A series of nanobody mutants against Modifier of suppressor tRNAs

The target was Modifier of suppressor tRNAs, or possibly one domain of it: MKHDAILKNSSPYPFNENKALGYVFCDTKNRFNDGEQIVTSFIIEYIRDYNDVTTHIVTKSGTVYKLVYGDMQDNSDV

The starting nanobody was: ELQLVESGGGLVQAGGSLTVSCAASGFTFSDHVMGWSRQAPGKERELVAMIASDGSAEWADTVEGRFTISRDNAKNTLYLQMNSLKPEDTAMYYCVAFNPVPDGSISSAPLYWGQGTQVTVSG

The two are predicted to dock like this:
Amino acid sequence: MKHDAILKNSSPYPFNENKALGYVFCDTKNRFNDGEQIVTSFIIEYIRDYNDVTTHIVTKSGTVYKLVYGDMQDNSDV
Amino acid sequence: ELQLVESGGGLVQAGGSLTVSCAASGFTFSDHVMGWSRQAPGKERELVAMIASDGSAEWADTVEGRFTISRDNAKNTLYLQMNSLKPEDTAMYYCVAFNPVPDGSISSAPLYWGQGTQVTVSG
Repeated sequence: MKHDAILKNSSPYPFNENKALGYVFCDTKNRFNDGEQIVTSFIIEYIRDYNDVTTHIVTKSGTVYKLVYGDMQDNSDV
Repeated sequence: ELQLVESGGGLVQAGGSLTVSCAASGFTFSDHVMGWSRQAPGKERELVAMIASDGSAEWADTVEGRFTISRDNAKNTLYLQMNSLKPEDTAMYYCVAFNPVPDGSISSAPLYWGQGTQVTVSG
């Protein structure tokens, strides 16, 4: 699936779980610099693979994020 | 250049109400997501409310329907109406502005901060 940006280590946004908080990379819309922590607009669709793992989200603005996961923190104290 | 000036803070008894406001200048106010952040003594800063350019608002769980954020684009003014105030709401309240991104996404860090207005809730 084509994507407009990569969102690394995303999580539900605490103020609104229909948005995601994460680190943006390769933003083809030139909205944010690589590595910037952002909050997405409303998520309208979750795209999952064969194993029921979410691989992409589509937002109300039409932006498609590819989700990339990694271990940022073991016992987060953020 | 860009200025955010808060006012309306003061001393109020628990259970009372207070409205704080923020006068903005030096930027196109209507293009920004605006918010209120607070810092209580000895605590980390906490974002308590946000309002998007289209008027949609979001709140922290800690203020659970007690606070109302609003904006007046004609006056370049941001408001926070605080009801049912508790002693734990005692804090310096800061007006914050987020970068203008038209698709509704934002940087998680505020771009600009005001100087703050003190709210003290006794009793």

The site combined a target strand, running through E36, Q37 and V39, with loops carrying F15, R31, F32 and T40. The nanobody's CDR3 paired with that strand through the backbones of I106 and S108, while its D103 formed a salt bridge with target R31. In a second patch, framework residues L47 and A60 rested against target F15, and E58 of CDR2 paired with target K19.

Residues are numbered sequentially along each chain, not by an antibody scheme. All structures and binding outcomes here were predicted by computation, and none was measured in an experiment. Each mutant was compared with the best design up to that point, called the parent sequence.

The first mutant combined W to S at position 59, V to A at position 101 and G to E at position 104. In CDR2, W59 had only grazed target F15. In CDR3, V101 had leaned on target R31 and F32, and G104 had brushed T40 and S41. The mutant ranked worse and could not be placed reliably on the target. Lost nonpolar contact or a less flexible loop might have been responsible, but the three effects could not be separated.

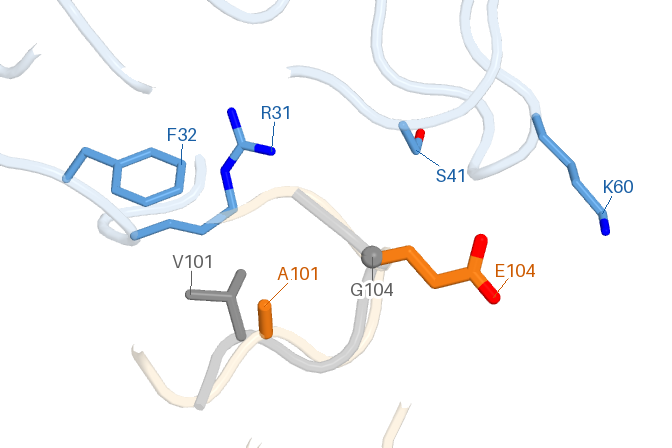
G to E at position 104 and V to A at position 101, with old side chains gray, new ones orange and target R31, F32, S41 and K60 blue. Each close-up shows one of several predicted models, with close polar atoms joined by dashes; some don't hold up in repeat predictions, and the text doesn't count them.

Next came W to Y at position 59, G to D at position 104 and S to K at position 105. Of the old residues, S105 was the most engaged, hydrogen bonding to target R31 and lying against F32 and T40. Predicted affinity decreased, and no dependable pose emerged. A long, positive lysine may have been unwelcome beside the target's arginine, although either companion mutation could have contributed.

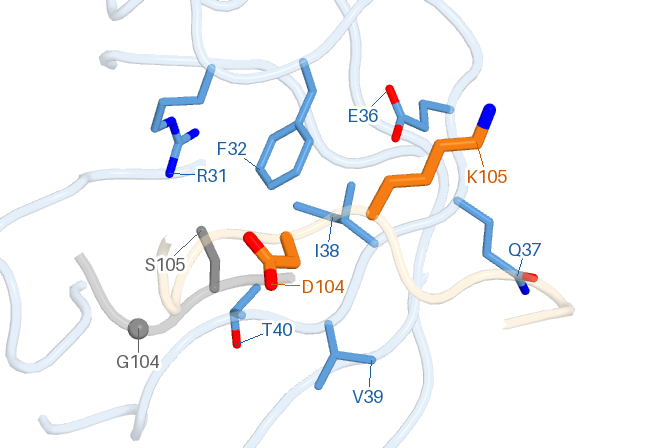
S to K at position 105 and G to D at position 104, overlaid on the earlier pose, with target R31, F32 and E36 to T40.

S to M at position 108 changed a serine that touched target Q37 and made a hydrogen bond to it in addition to their backbone pairing. The modelled interaction got stronger, and this mutant became the parent sequence. Methionine gave up the extra hydrogen bond but kept the backbone one and stretched across target Q37, I38 and V39. Covering this largely nonpolar stretch probably outweighed the loss. Elsewhere, binder E58 gained a hydrogen bond to target Y13 and contact with F15, and binder S107 settled against target F32.

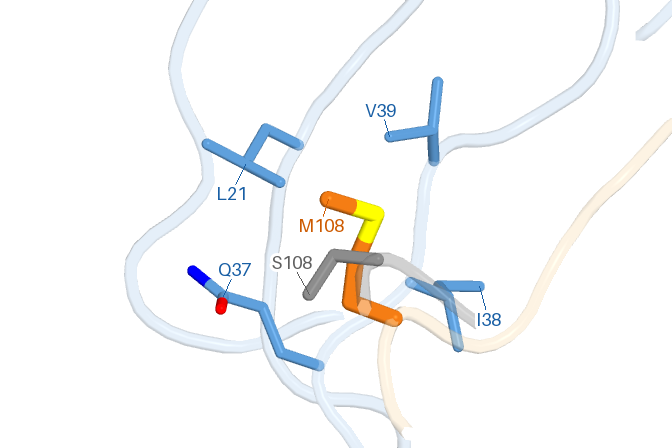
S to M at position 108, with target L21, Q37, I38 and V39.

D to F at position 103 replaced the aspartate that paired with target R31 and, in this parent, also touched S61. It ranked worse, with its position on the target left uncertain. A phenyl ring offers no negative charge to an arginine, so losing the salt bridge was the likely cost.

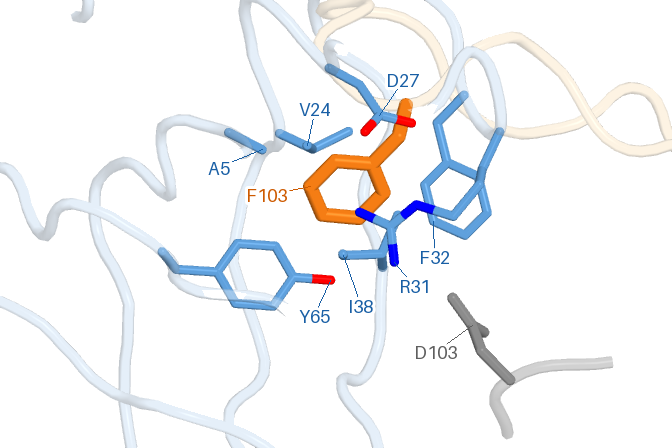
D to F at position 103, overlaid on the earlier pose, with target residues including D27, R31 and F32.

With S to M at position 105, the serine that bonded to target R31 beside F32 and T40 was changed alone. Predicted affinity decreased sharply. There was no trustworthy pose to inspect, but methionine lacks the hydroxyl and may also have been too long for the space.

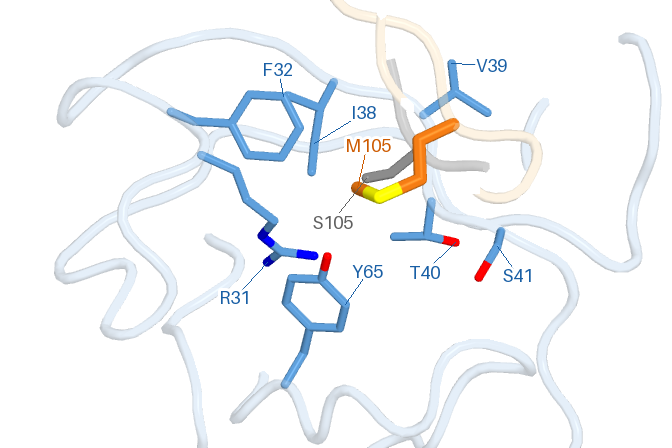
S to M at position 105, with target residues including R31, F32, I38 and T40.

Three CDR3 mutations then came together: N to R at position 99, S to T at position 105 and I to V at position 106. N99 had made no consistent contact, S105 had bonded to target R31, and I106 had both paired with the backbone of target V39 and rested against it. This mutant ranked far better and was carried forward as the parent sequence.

R99 formed a salt bridge with target E36, hydrogen bonded to the backbone of R31 and lay against F32. T105 kept the bond to target R31 and the contact with F32, and now touched I38 instead of T40. V106 retained only the backbone pairing, and binder E58 switched its hydrogen bond from target Y13 to N16. The arginine's new contacts offered a plausible explanation, as did threonine's extra methyl group, but no single mutation could be credited.

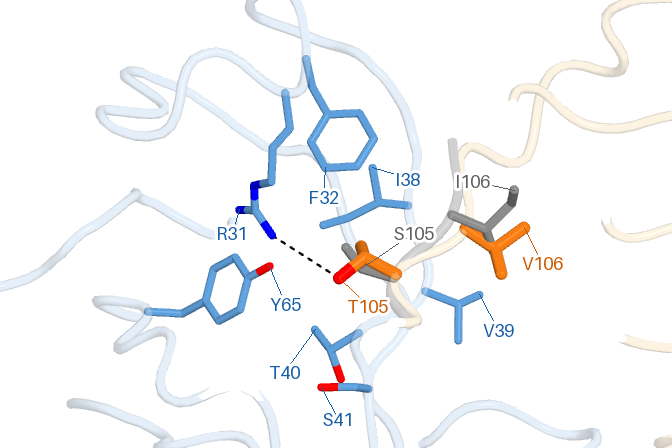
S to T at position 105 and I to V at position 106, with target residues including R31, F32, I38 and V39.

The following mutant carried M to W at position 50, E to L at position 58 and M to I at position 108. M50 of CDR2 had skimmed target Y13 and F15, E58 had engaged target F15, N16 and K19, and M108 had covered the target strand. The modelled interaction got much weaker, without a well-defined complex. Leucine could not keep the salt bridge to target K19, and bulky tryptophan or branched isoleucine may also have fitted poorly.

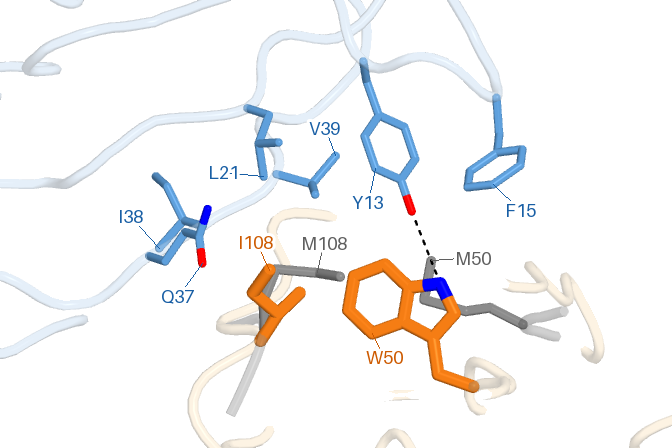
M to I at position 108 and M to W at position 50, with target Y13, F15, L21 and Q37 to V39.

T to Y at position 105 exchanged the threonine that bonded to target R31 and nestled against F32 and I38. The result ranked far worse and gave no reliable pose. Tyrosine also has a hydroxyl, but carries it at the end of a large ring, probably too far out to serve the same purpose.

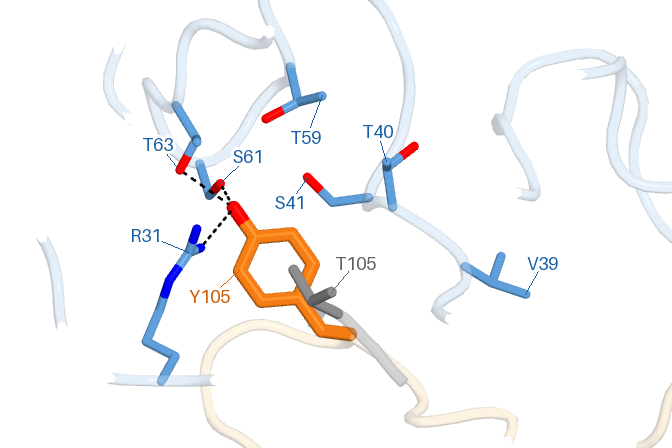
T to Y at position 105, with target residues including R31, T40, S41 and S61.

M to D at position 108 altered the side chain lying across target Q37, I38 and V39. A large decrease in predicted affinity followed, and the new contacts could not be established. A short, charged aspartate would cover little of that surface and be costly to strip of water, consistent with methionine's earlier advantage over serine.

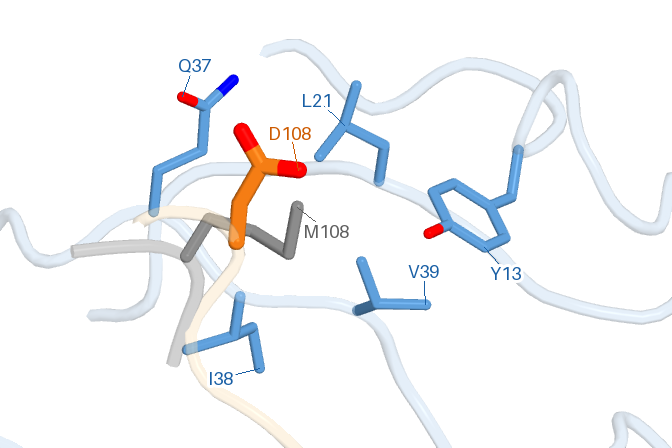
M to D at position 108, with target Y13, L21 and Q37 to V39.

S to G at position 107 involved a serine that hydrogen bonded to target E36 and touched F32. Here the modelled interaction got weaker. Glycine made only glancing contact with target F32, Q37 and I38. The missing hydrogen bond probably mattered, and a more flexible backbone may have added to the cost.

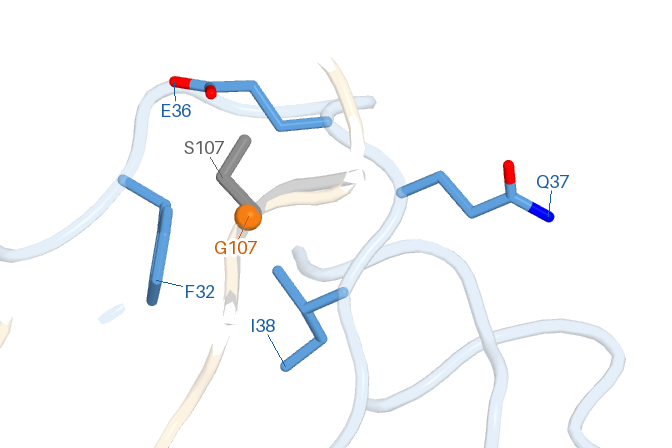
S to G at position 107, with target F32, E36, Q37 and I38.

T to I at position 105 returned to the threonine held between target R31, F32 and I38. This mutant ranked far worse. Isoleucine still touched target F32 and I38 but made no hydrogen bond to R31, and binder R99 and S107 both lost contact with target F32. Since isoleucine branches as threonine does, this suggested that the position depended on a hydroxyl, a small size or both.

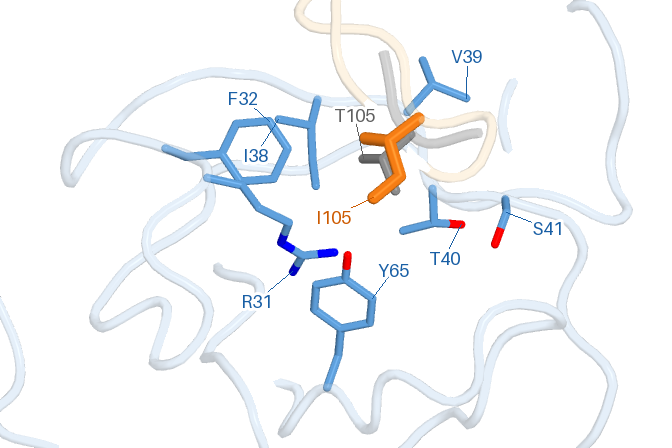
T to I at position 105, with target residues including R31, F32 and I38.

Another mutant joined E to M at position 58, T to P at position 105 and M to N at position 108. The old residues had supplied, respectively, the salt bridge to target K19, a hydrogen bond to R31 and cover for Q37 to V39. Predicted affinity decreased steeply, and the binding geometry was unresolved. Each mutation removed chemistry that the parent sequence used, and proline may also have distorted the loop, so the loss could not be assigned to one.

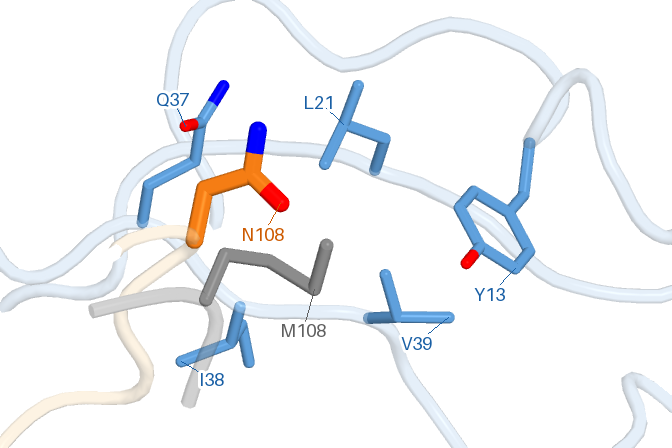
M to N at position 108, overlaid on the earlier pose, with target Y13, L21 and Q37 to V39.

R to K at position 99, T to I at position 105 and S to T at position 107 changed three residues gathered around target F32, with polar bonds to R31 and E36. The combination ranked far worse and had no convincing pose. The isoleucine had been very costly alone and may have sufficed, so little could be concluded about the other two.

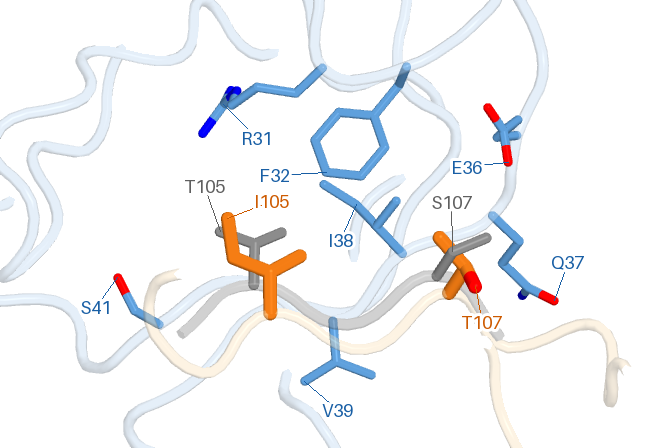
T to I at position 105 and S to T at position 107, with target residues including R31, F32, E36 and I38.

Then came D to S at position 31, W to Y at position 59 and V to I at position 106. The binder's D31, in CDR1, had no persistent contact, its W59 lightly touched target F15, and its V106 paired with the backbone of target V39. The modelled interaction got much weaker. Yet all three new residues behaved essentially like the old ones, and the contacts did not explain the result.

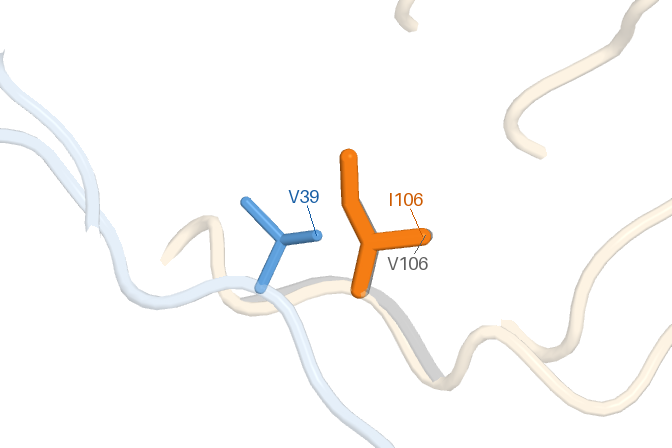
V to I at position 106, with target V39.

A to R at position 109 changed a CDR3 alanine that had no lasting contact with the target. Predicted affinity increased, and the mutant became the parent sequence. The arginine found no regular partner either, so direct contacts did not account for the gain. Longer-range electrostatics or an effect on loop shape were possibilities only.

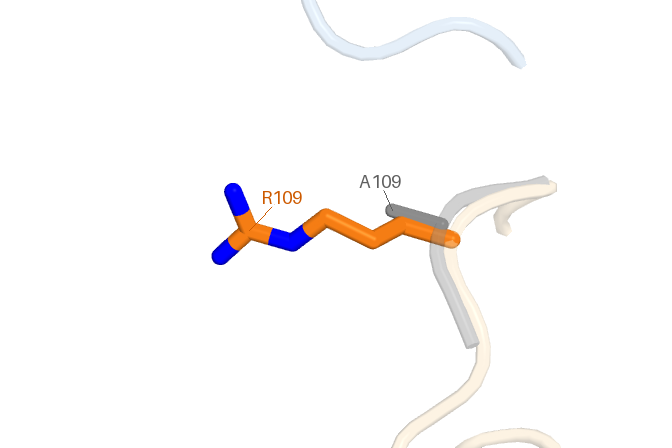
A to R at position 109, with no target residue near enough to be drawn.

E to D at position 58 shortened the side chain that touched target F15 and N16, hydrogen bonded to N16 and paired with K19. It ranked far worse. Aspartate kept the salt bridge and the contact with target F15 but lost N16, while binder M50 gained contact with target Y13. Charge alone was apparently insufficient, and glutamate's extra carbon probably let it reach all three partners.

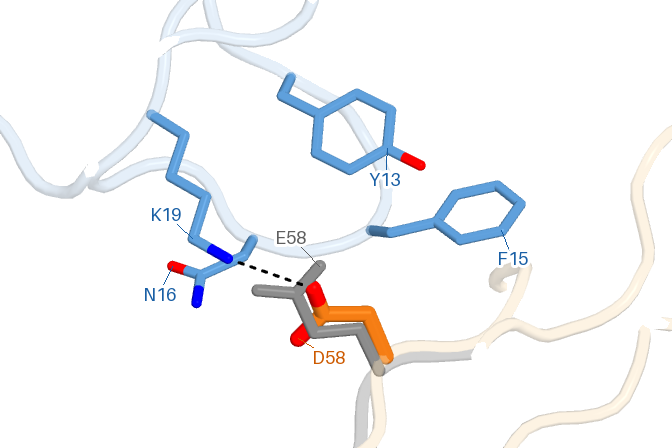
E to D at position 58, with target Y13, F15, N16 and K19.

The best design overall carried N to R at position 99, S to T at position 105, I to V at position 106, S to M at position 108 and A to R at position 109. It ranked far better than the start, and its interface was predicted with confidence.

Its sequence was: ELQLVESGGGLVQAGGSLTVSCAASGFTFSDHVMGWSRQAPGKERELVAMIASDGSAEWADTVEGRFTISRDNAKNTLYLQMNSLKPEDTAMYYCVAFRPVPDGTVSMRPLYWGQGTQVTVSG

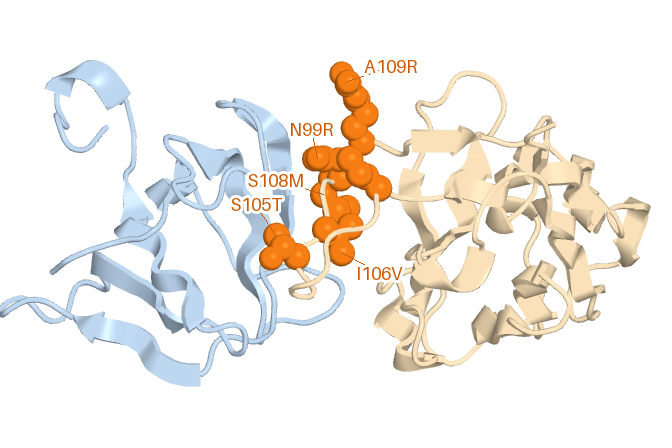
The whole final complex, with the target pale blue, the binder pale orange and side chains that differ from the start as orange spheres.

Against this target, the predictions favored a CDR3 that paired its backbone with target Q37 and V39 and surrounded R31 and F32. On the binder, that meant a small hydroxyl-bearing residue at 105, aspartate at 103 for the salt bridge, serine at 107 for its hydrogen bond and a long, nonpolar methionine at 108. Arginine at 99, reaching target E36, was favored as part of a set with T105 and V106, while arginine at 109 helped without an evident contact. At the second patch, where binder L47 and A60 met target F15, the predictions preferred the full reach of glutamate at 58. They disfavored larger side chains at 105, aspartate at 58 or 108, phenylalanine at 103 and glycine at 107.